Student: The target is chemosensory pili system protein ChpC from Aquisimonas's spelling-corrected genus, Aquisalimonas: MPESDGAIRSLLLPLDDAYLLLPGTVVAEVVGYTTPQPPALDGAPEWLLGTVAWRGQQVPCVAFEALNGQTLGAPGTRARTVVLKALGSRSGMPYIALRTRGIPRLINVERDGIEPLDEPDALGPAVREAVLAHGEPALIPDMDYLETQTHRLLGD

The starting nanobody, numbered sequentially, is: QVQLQESGGGLVQAGGSLRLSCTTSGFLFGLARLSWFRQAPGEEREFVGEIDSSGNPIRYADSVKGRFTISRDNAKNTFYLQMNSLKTEDTAVYYCARRFPDDDDGVSEENFGPWGQGTQVTVSS

Tutor: All structures and binding changes here are computed by a model, not measured.

Student: What does D102R+D103P do in CDR3?

Tutor: Predicted binding is weaker, so the starting design remains the current lead. Binder Asp102 forms a salt bridge with target Arg78, whereas arginine puts like charges together, a plausible penalty. Binder Asp104 also loses its bridge to Arg78, while Pro103 still rests against target Arg105.

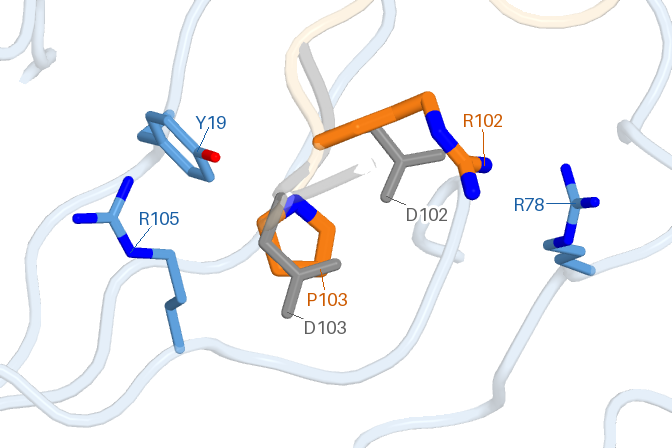
D102R+D103P near target Tyr19, Arg78 and Arg105, with old side chains gray, new ones orange and target residues blue. Here and below, any dashes link polar atoms that lie close in one sampled model; the text counts only contacts that most of the models share.

Student: And L28T+N111Y?

Tutor: The modelled interface improves, making this the current lead. In CDR1, Thr28 keeps leucine's backbone hydrogen bond to target Asp17 and adds side-chain bonds to Asp17 and Gln70. A small hydroxyl-bearing residue seems suited to this polar patch. In CDR3, Tyr111 lies against target Arg78, where asparagine made a hydrogen bond. Either mutation could be responsible.

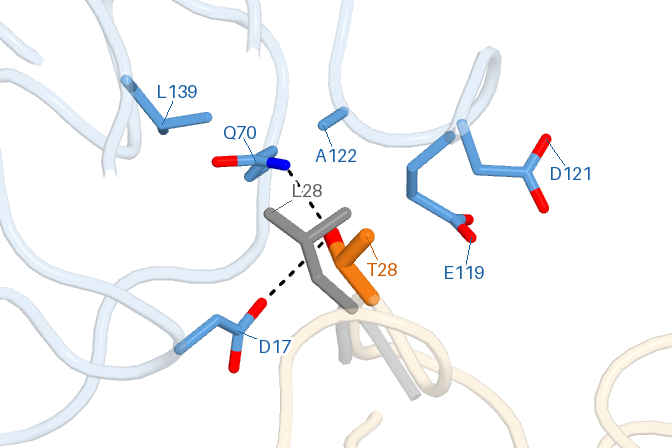
L28T among target Asp17, Gln70, Glu119, Asp121 and Ala122.

Student: What about S53H+I58L in CDR2?

Tutor: The calculation favors it, and both mutations are kept. Binder Ser53 only grazes target Pro137, but histidine's larger ring reaches both Leu132 and Pro137, probably covering more nonpolar surface. Position 58 has no steady contact either way, though an indirect contribution is possible.

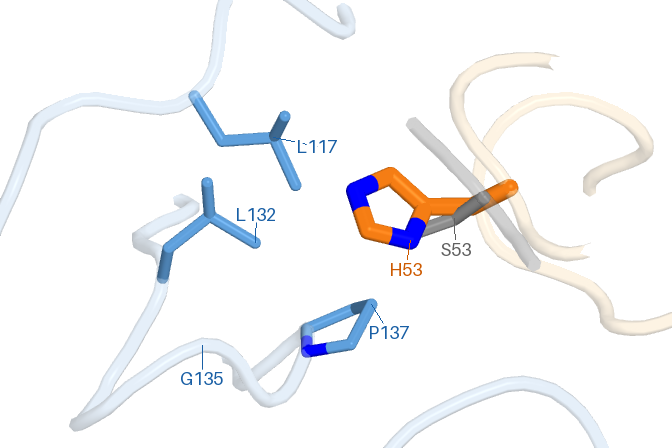
S53H beside target Leu132 and Pro137.

Student: How does L31M+F112Y fare?

Tutor: It outperforms in silico and becomes the current lead. In CDR1, Met31 retains leucine's contacts with target Ala18, Leu117, Glu119 and Pro137 and adds Ala138 and Leu139. Its flexible chain may fit this largely hydrophobic patch better. CDR3 position 112 makes no lasting contact, but its effect is not isolated.

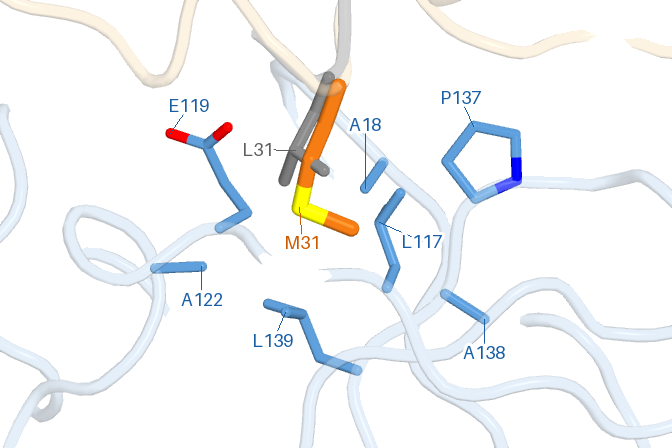
L31M amid target Ala18, Leu117, Pro137, Ala138 and Leu139.

Student: What happens with M31W+P101L?

Tutor: It is strongly disfavored by the calculation. No reliable binding arrangement emerges, so the new contacts are unknown. Tryptophan may overfill Met31's site, and leucine may disturb CDR3, where Pro101 sits against target Leu15, Asp17, Ala18 and Tyr19.

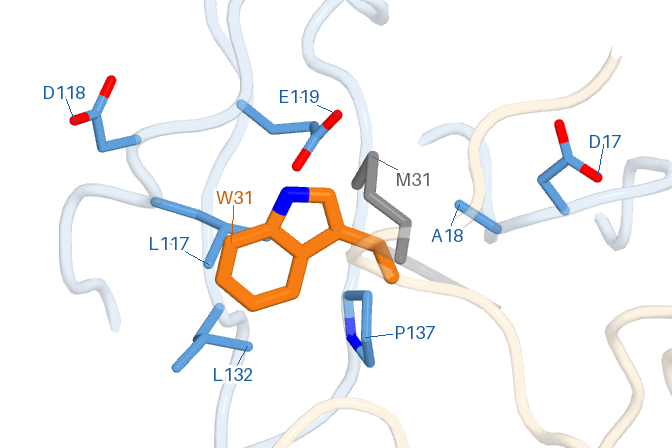
M31W laid onto the earlier pose, near target Ala18, Leu117 and Pro137.

Student: And G26S+P101R?

Tutor: Predicted binding is far weaker, and the model again cannot place the binder with confidence. In the current lead, CDR1's Gly26 backbone hydrogen-bonds to target Thr71. Glycine's freedom and proline's rigidity both shape loops, so either loss might matter.

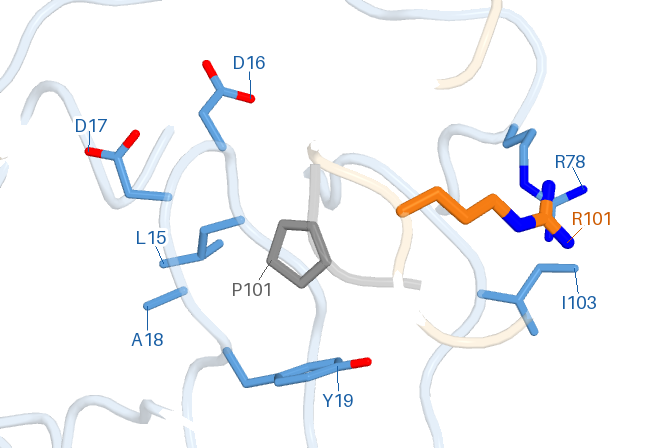
P101R superimposed on the earlier pose, near target Leu15 through Tyr19.

Student: What about F27N+F100L?

Tutor: The modelled interface deteriorates sharply. Binder position 27 leaves target Asp17 for hydrogen bonds with Gln70, Asp121 and Ala122, while binder Gly26 and Thr28 lose their backbone bonds, suggesting a displaced CDR1. In CDR3, Leu100 keeps phenylalanine's contact with target Arg101 but loses Asp16.

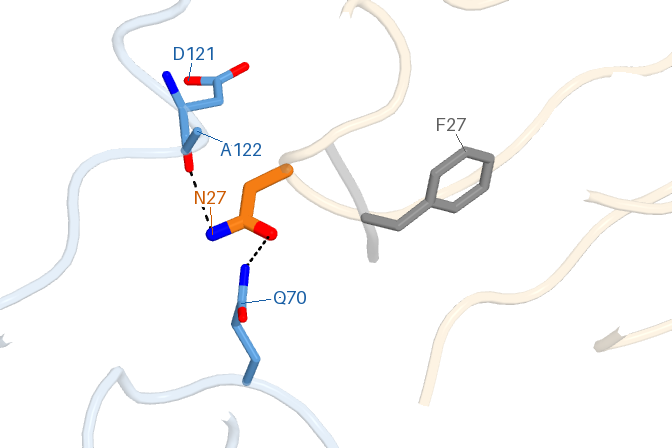
F27N near target Gln70, Asp121 and Ala122, with the old binder laid onto the new pose.

Student: How about G26K+R98Y?

Tutor: It is predicted to be highly deleterious. CDR3's Arg98 forms a salt bridge with target Asp17, whereas tyrosine finds no stable partner. Binder Lys26 now pairs with Asp17, but the backbone bond to target Thr71 disappears. Supplying the charge from elsewhere apparently does not compensate.

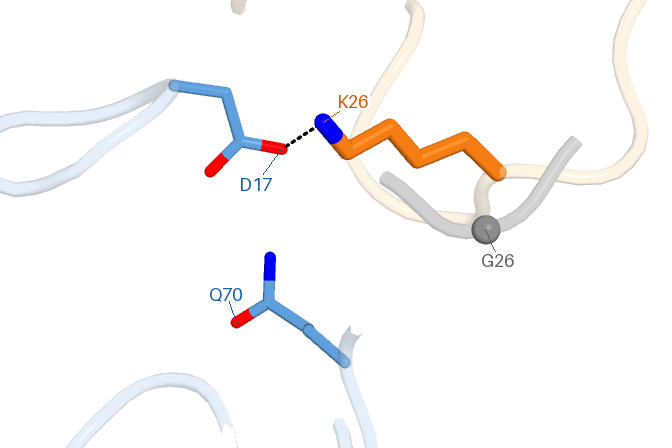
G26K near target Asp17 and Gln70, with the old binder laid onto the new pose.

Student: What does F27M+D103G do?

Tutor: It is predicted to be neutral, and the current lead stays. Binder Met27 only brushes target Asp17, and Gly103 gives up a salt bridge with target Arg105. Binder Arg98 gains one with target Asp16, which may offset the losses.

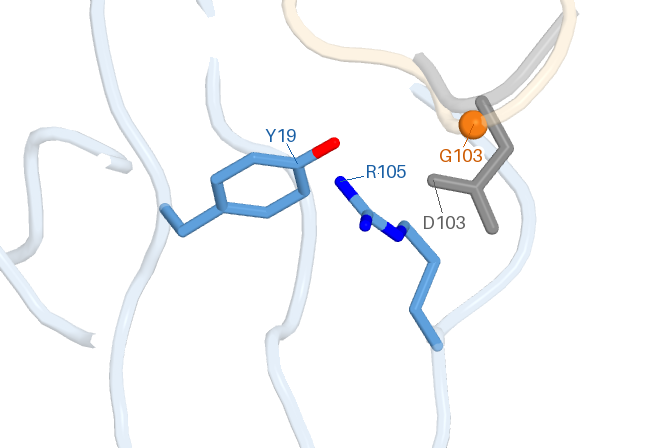
D103G beside target Tyr19 and Arg105.

Student: And R98Y+D102E?

Tutor: It underperforms badly in silico. Binder Tyr98 touches target Asp17 but cannot pair with its charge. Binder Glu102, one carbon longer than aspartate, loses both the backbone bond to target Tyr19 and the bridge to Arg78. Keeping the charge does not guarantee keeping the geometry.

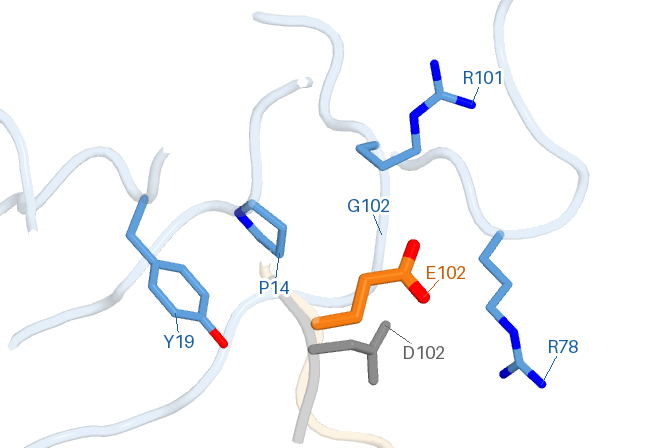
D102E near target Tyr19, Arg78, Arg101 and Gly102.

Student: What comes of T28N+P101R?

Tutor: Predicted binding is weaker. Binder Asn28 loses threonine's side-chain bond to target Asp17 and its contacts with Glu119 and Asp121. The new arginine bonds to the target backbone at Asp16 and Asp17, but neighboring binder Asp102 loses its bond to target Tyr19, perhaps because proline held the loop in position.

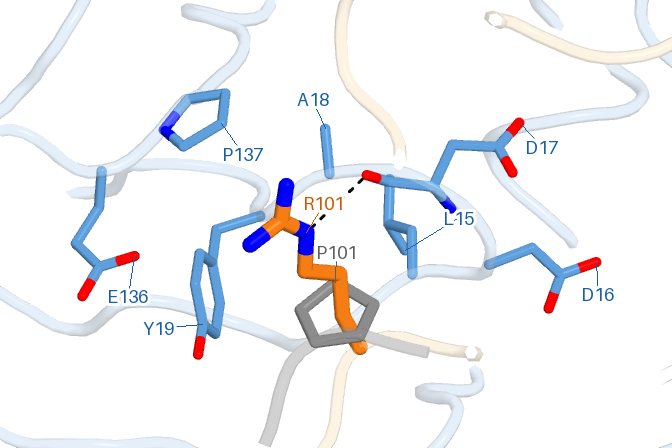
P101R alongside target Asp16, Asp17, Tyr19 and Pro137.

Student: How does F100Y+E110W do in CDR3?

Tutor: The calculation strongly disfavors it. Both positions keep their target partners: Asp16 and Arg101 for 100, Arg78 for 110. Elsewhere, binder Asp102 loses its salt bridge and CDR1 sheds some packing. Tryptophan's bulk might disturb the fit, but the contacts leave the large drop unexplained.

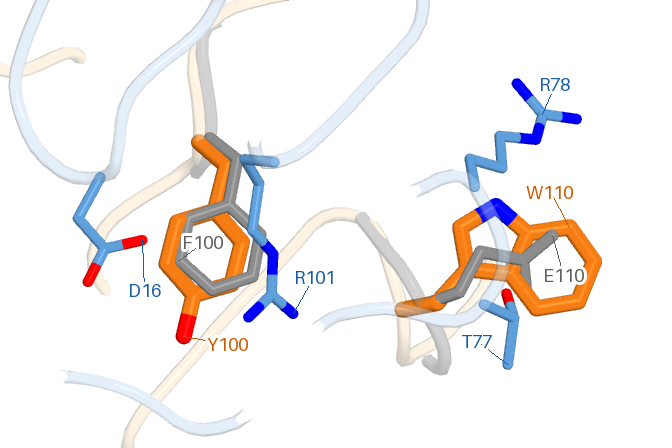
F100Y+E110W with target Asp16, Thr77, Arg78 and Arg101.

Student: And T28K+F100Q?

Tutor: The modelled interface deteriorates greatly. Binder Lys28 gains a salt bridge to target Asp17 while binder Arg98 loses its own, suggesting competition for one carboxylate. Binder Gln100 hydrogen-bonds to target Arg101 but lacks the aromatic ring that lay against target Asp16.

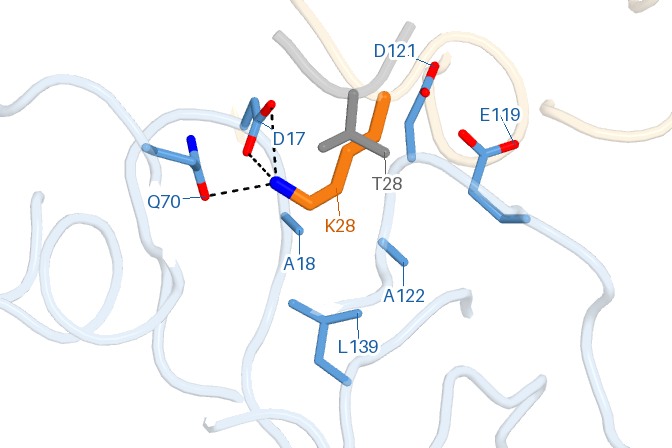
T28K among target Asp17, Gln70, Asp121 and Ala122.

Student: What about G30H+A32H in CDR1?

Tutor: Predicted binding is much weaker. The small originals hardly reach the target. His30 adds hydrogen bonds to target Asp118 and Glu119, and His32 meets target Asp17, but binder Val2 and Gly26 release target Thr71. The added bulk may push the loop out of place.

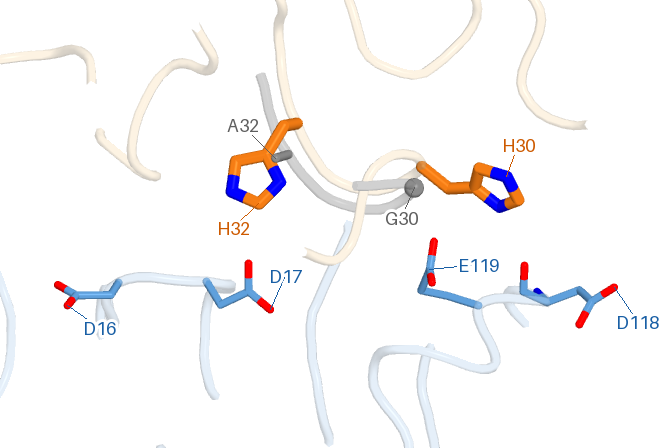
G30H+A32H near target Asp17, Asp118 and Glu119.

Student: How does F27N+T28N compare?

Tutor: It underperforms in silico. Binder position 27 moves from target Asp17 to Gln70, and Asn28 merely touches Asp17, with none of threonine's hydrogen bonds. Polarity alone seems insufficient here.

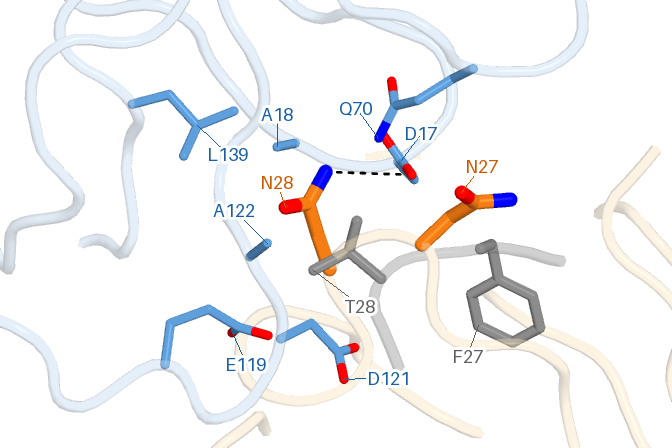
F27N+T28N near target Asp17, Gln70 and Asp121.

Student: And F100Y+D104T?

Tutor: Predicted binding is about the same, so neither is adopted. Binder Tyr100 preserves the ring's contacts with target Asp16 and Arg101, while Thr104 loses only a marginal contact with target Arg78. Binder Asp102's salt bridge also disappears, so that bridge may be dispensable.

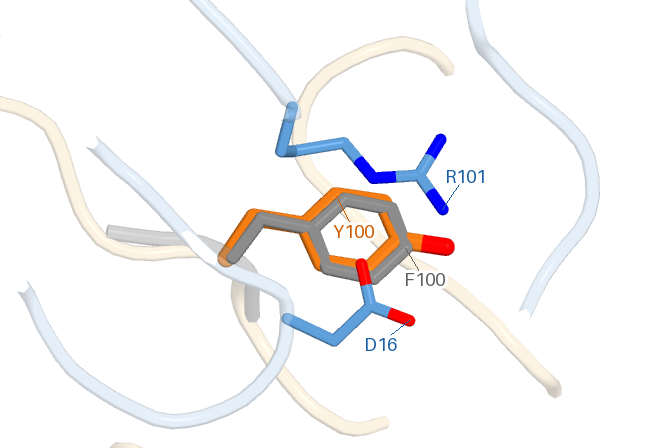
F100Y beside target Asp16 and Arg101.

Student: What does R99P+F100Y give?

Tutor: It is predicted to be severely deleterious. Binder Arg99 only skims target Asp16, and proline makes no steady contact. Yet binder Glu110 and Tyr111 lose interactions with target Arg78. Since Tyr100 is tolerated alongside D104T, proline distorting CDR3 is the likelier cause.

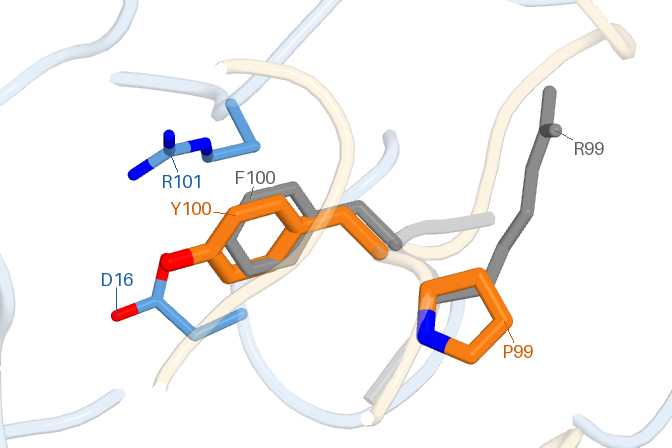
R99P+F100Y near target Asp16 and Arg101.

Student: Which design is best overall?

Tutor: The one carrying L28T+L31M+S53H+I58L+N111Y+F112Y, with a confidently modelled interface and far stronger predicted binding than the start: QVQLQESGGGLVQAGGSLRLSCTTSGFTFGMARLSWFRQAPGEEREFVGEIDHSGNPLRYADSVKGRFTISRDNAKNTFYLQMNSLKTEDTAVYYCARRFPDDDDGVSEEYYGPWGQGTQVTVSS

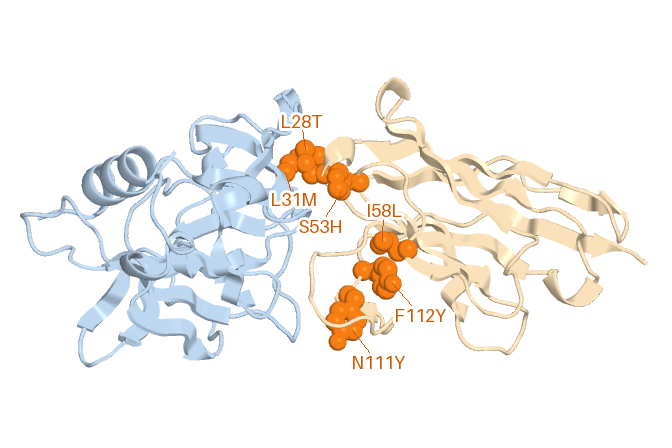
The final complex, with the target pale blue, the binder pale orange and side chains that differ from the start as orange spheres.

Student: What does this target want from a binder?

Tutor: The predictions favor CDR1 and CDR3 meeting around target Asp17. In CDR1, that means Gly26 bonding to target Thr71, a small hydrogen-bonding Thr28, and a flexible, hydrophobic Met31. CDR2's His53 extends the packing to target Leu132 and Pro137. In CDR3, they favor positive Arg98 against target Asp17, an aromatic ring at 100, proline at 101, and Asp102 and Tyr111 facing target Arg78.

They disfavor large rings at binder positions 30 to 32, lysine at 26 or 28, proline at 99, and positive charge beside target Arg78. Because the mutations come in pairs, these individual preferences are inferences. Repeatedly, new hydrogen bonds or salt bridges fail to improve predicted binding when existing backbone bonds are lost.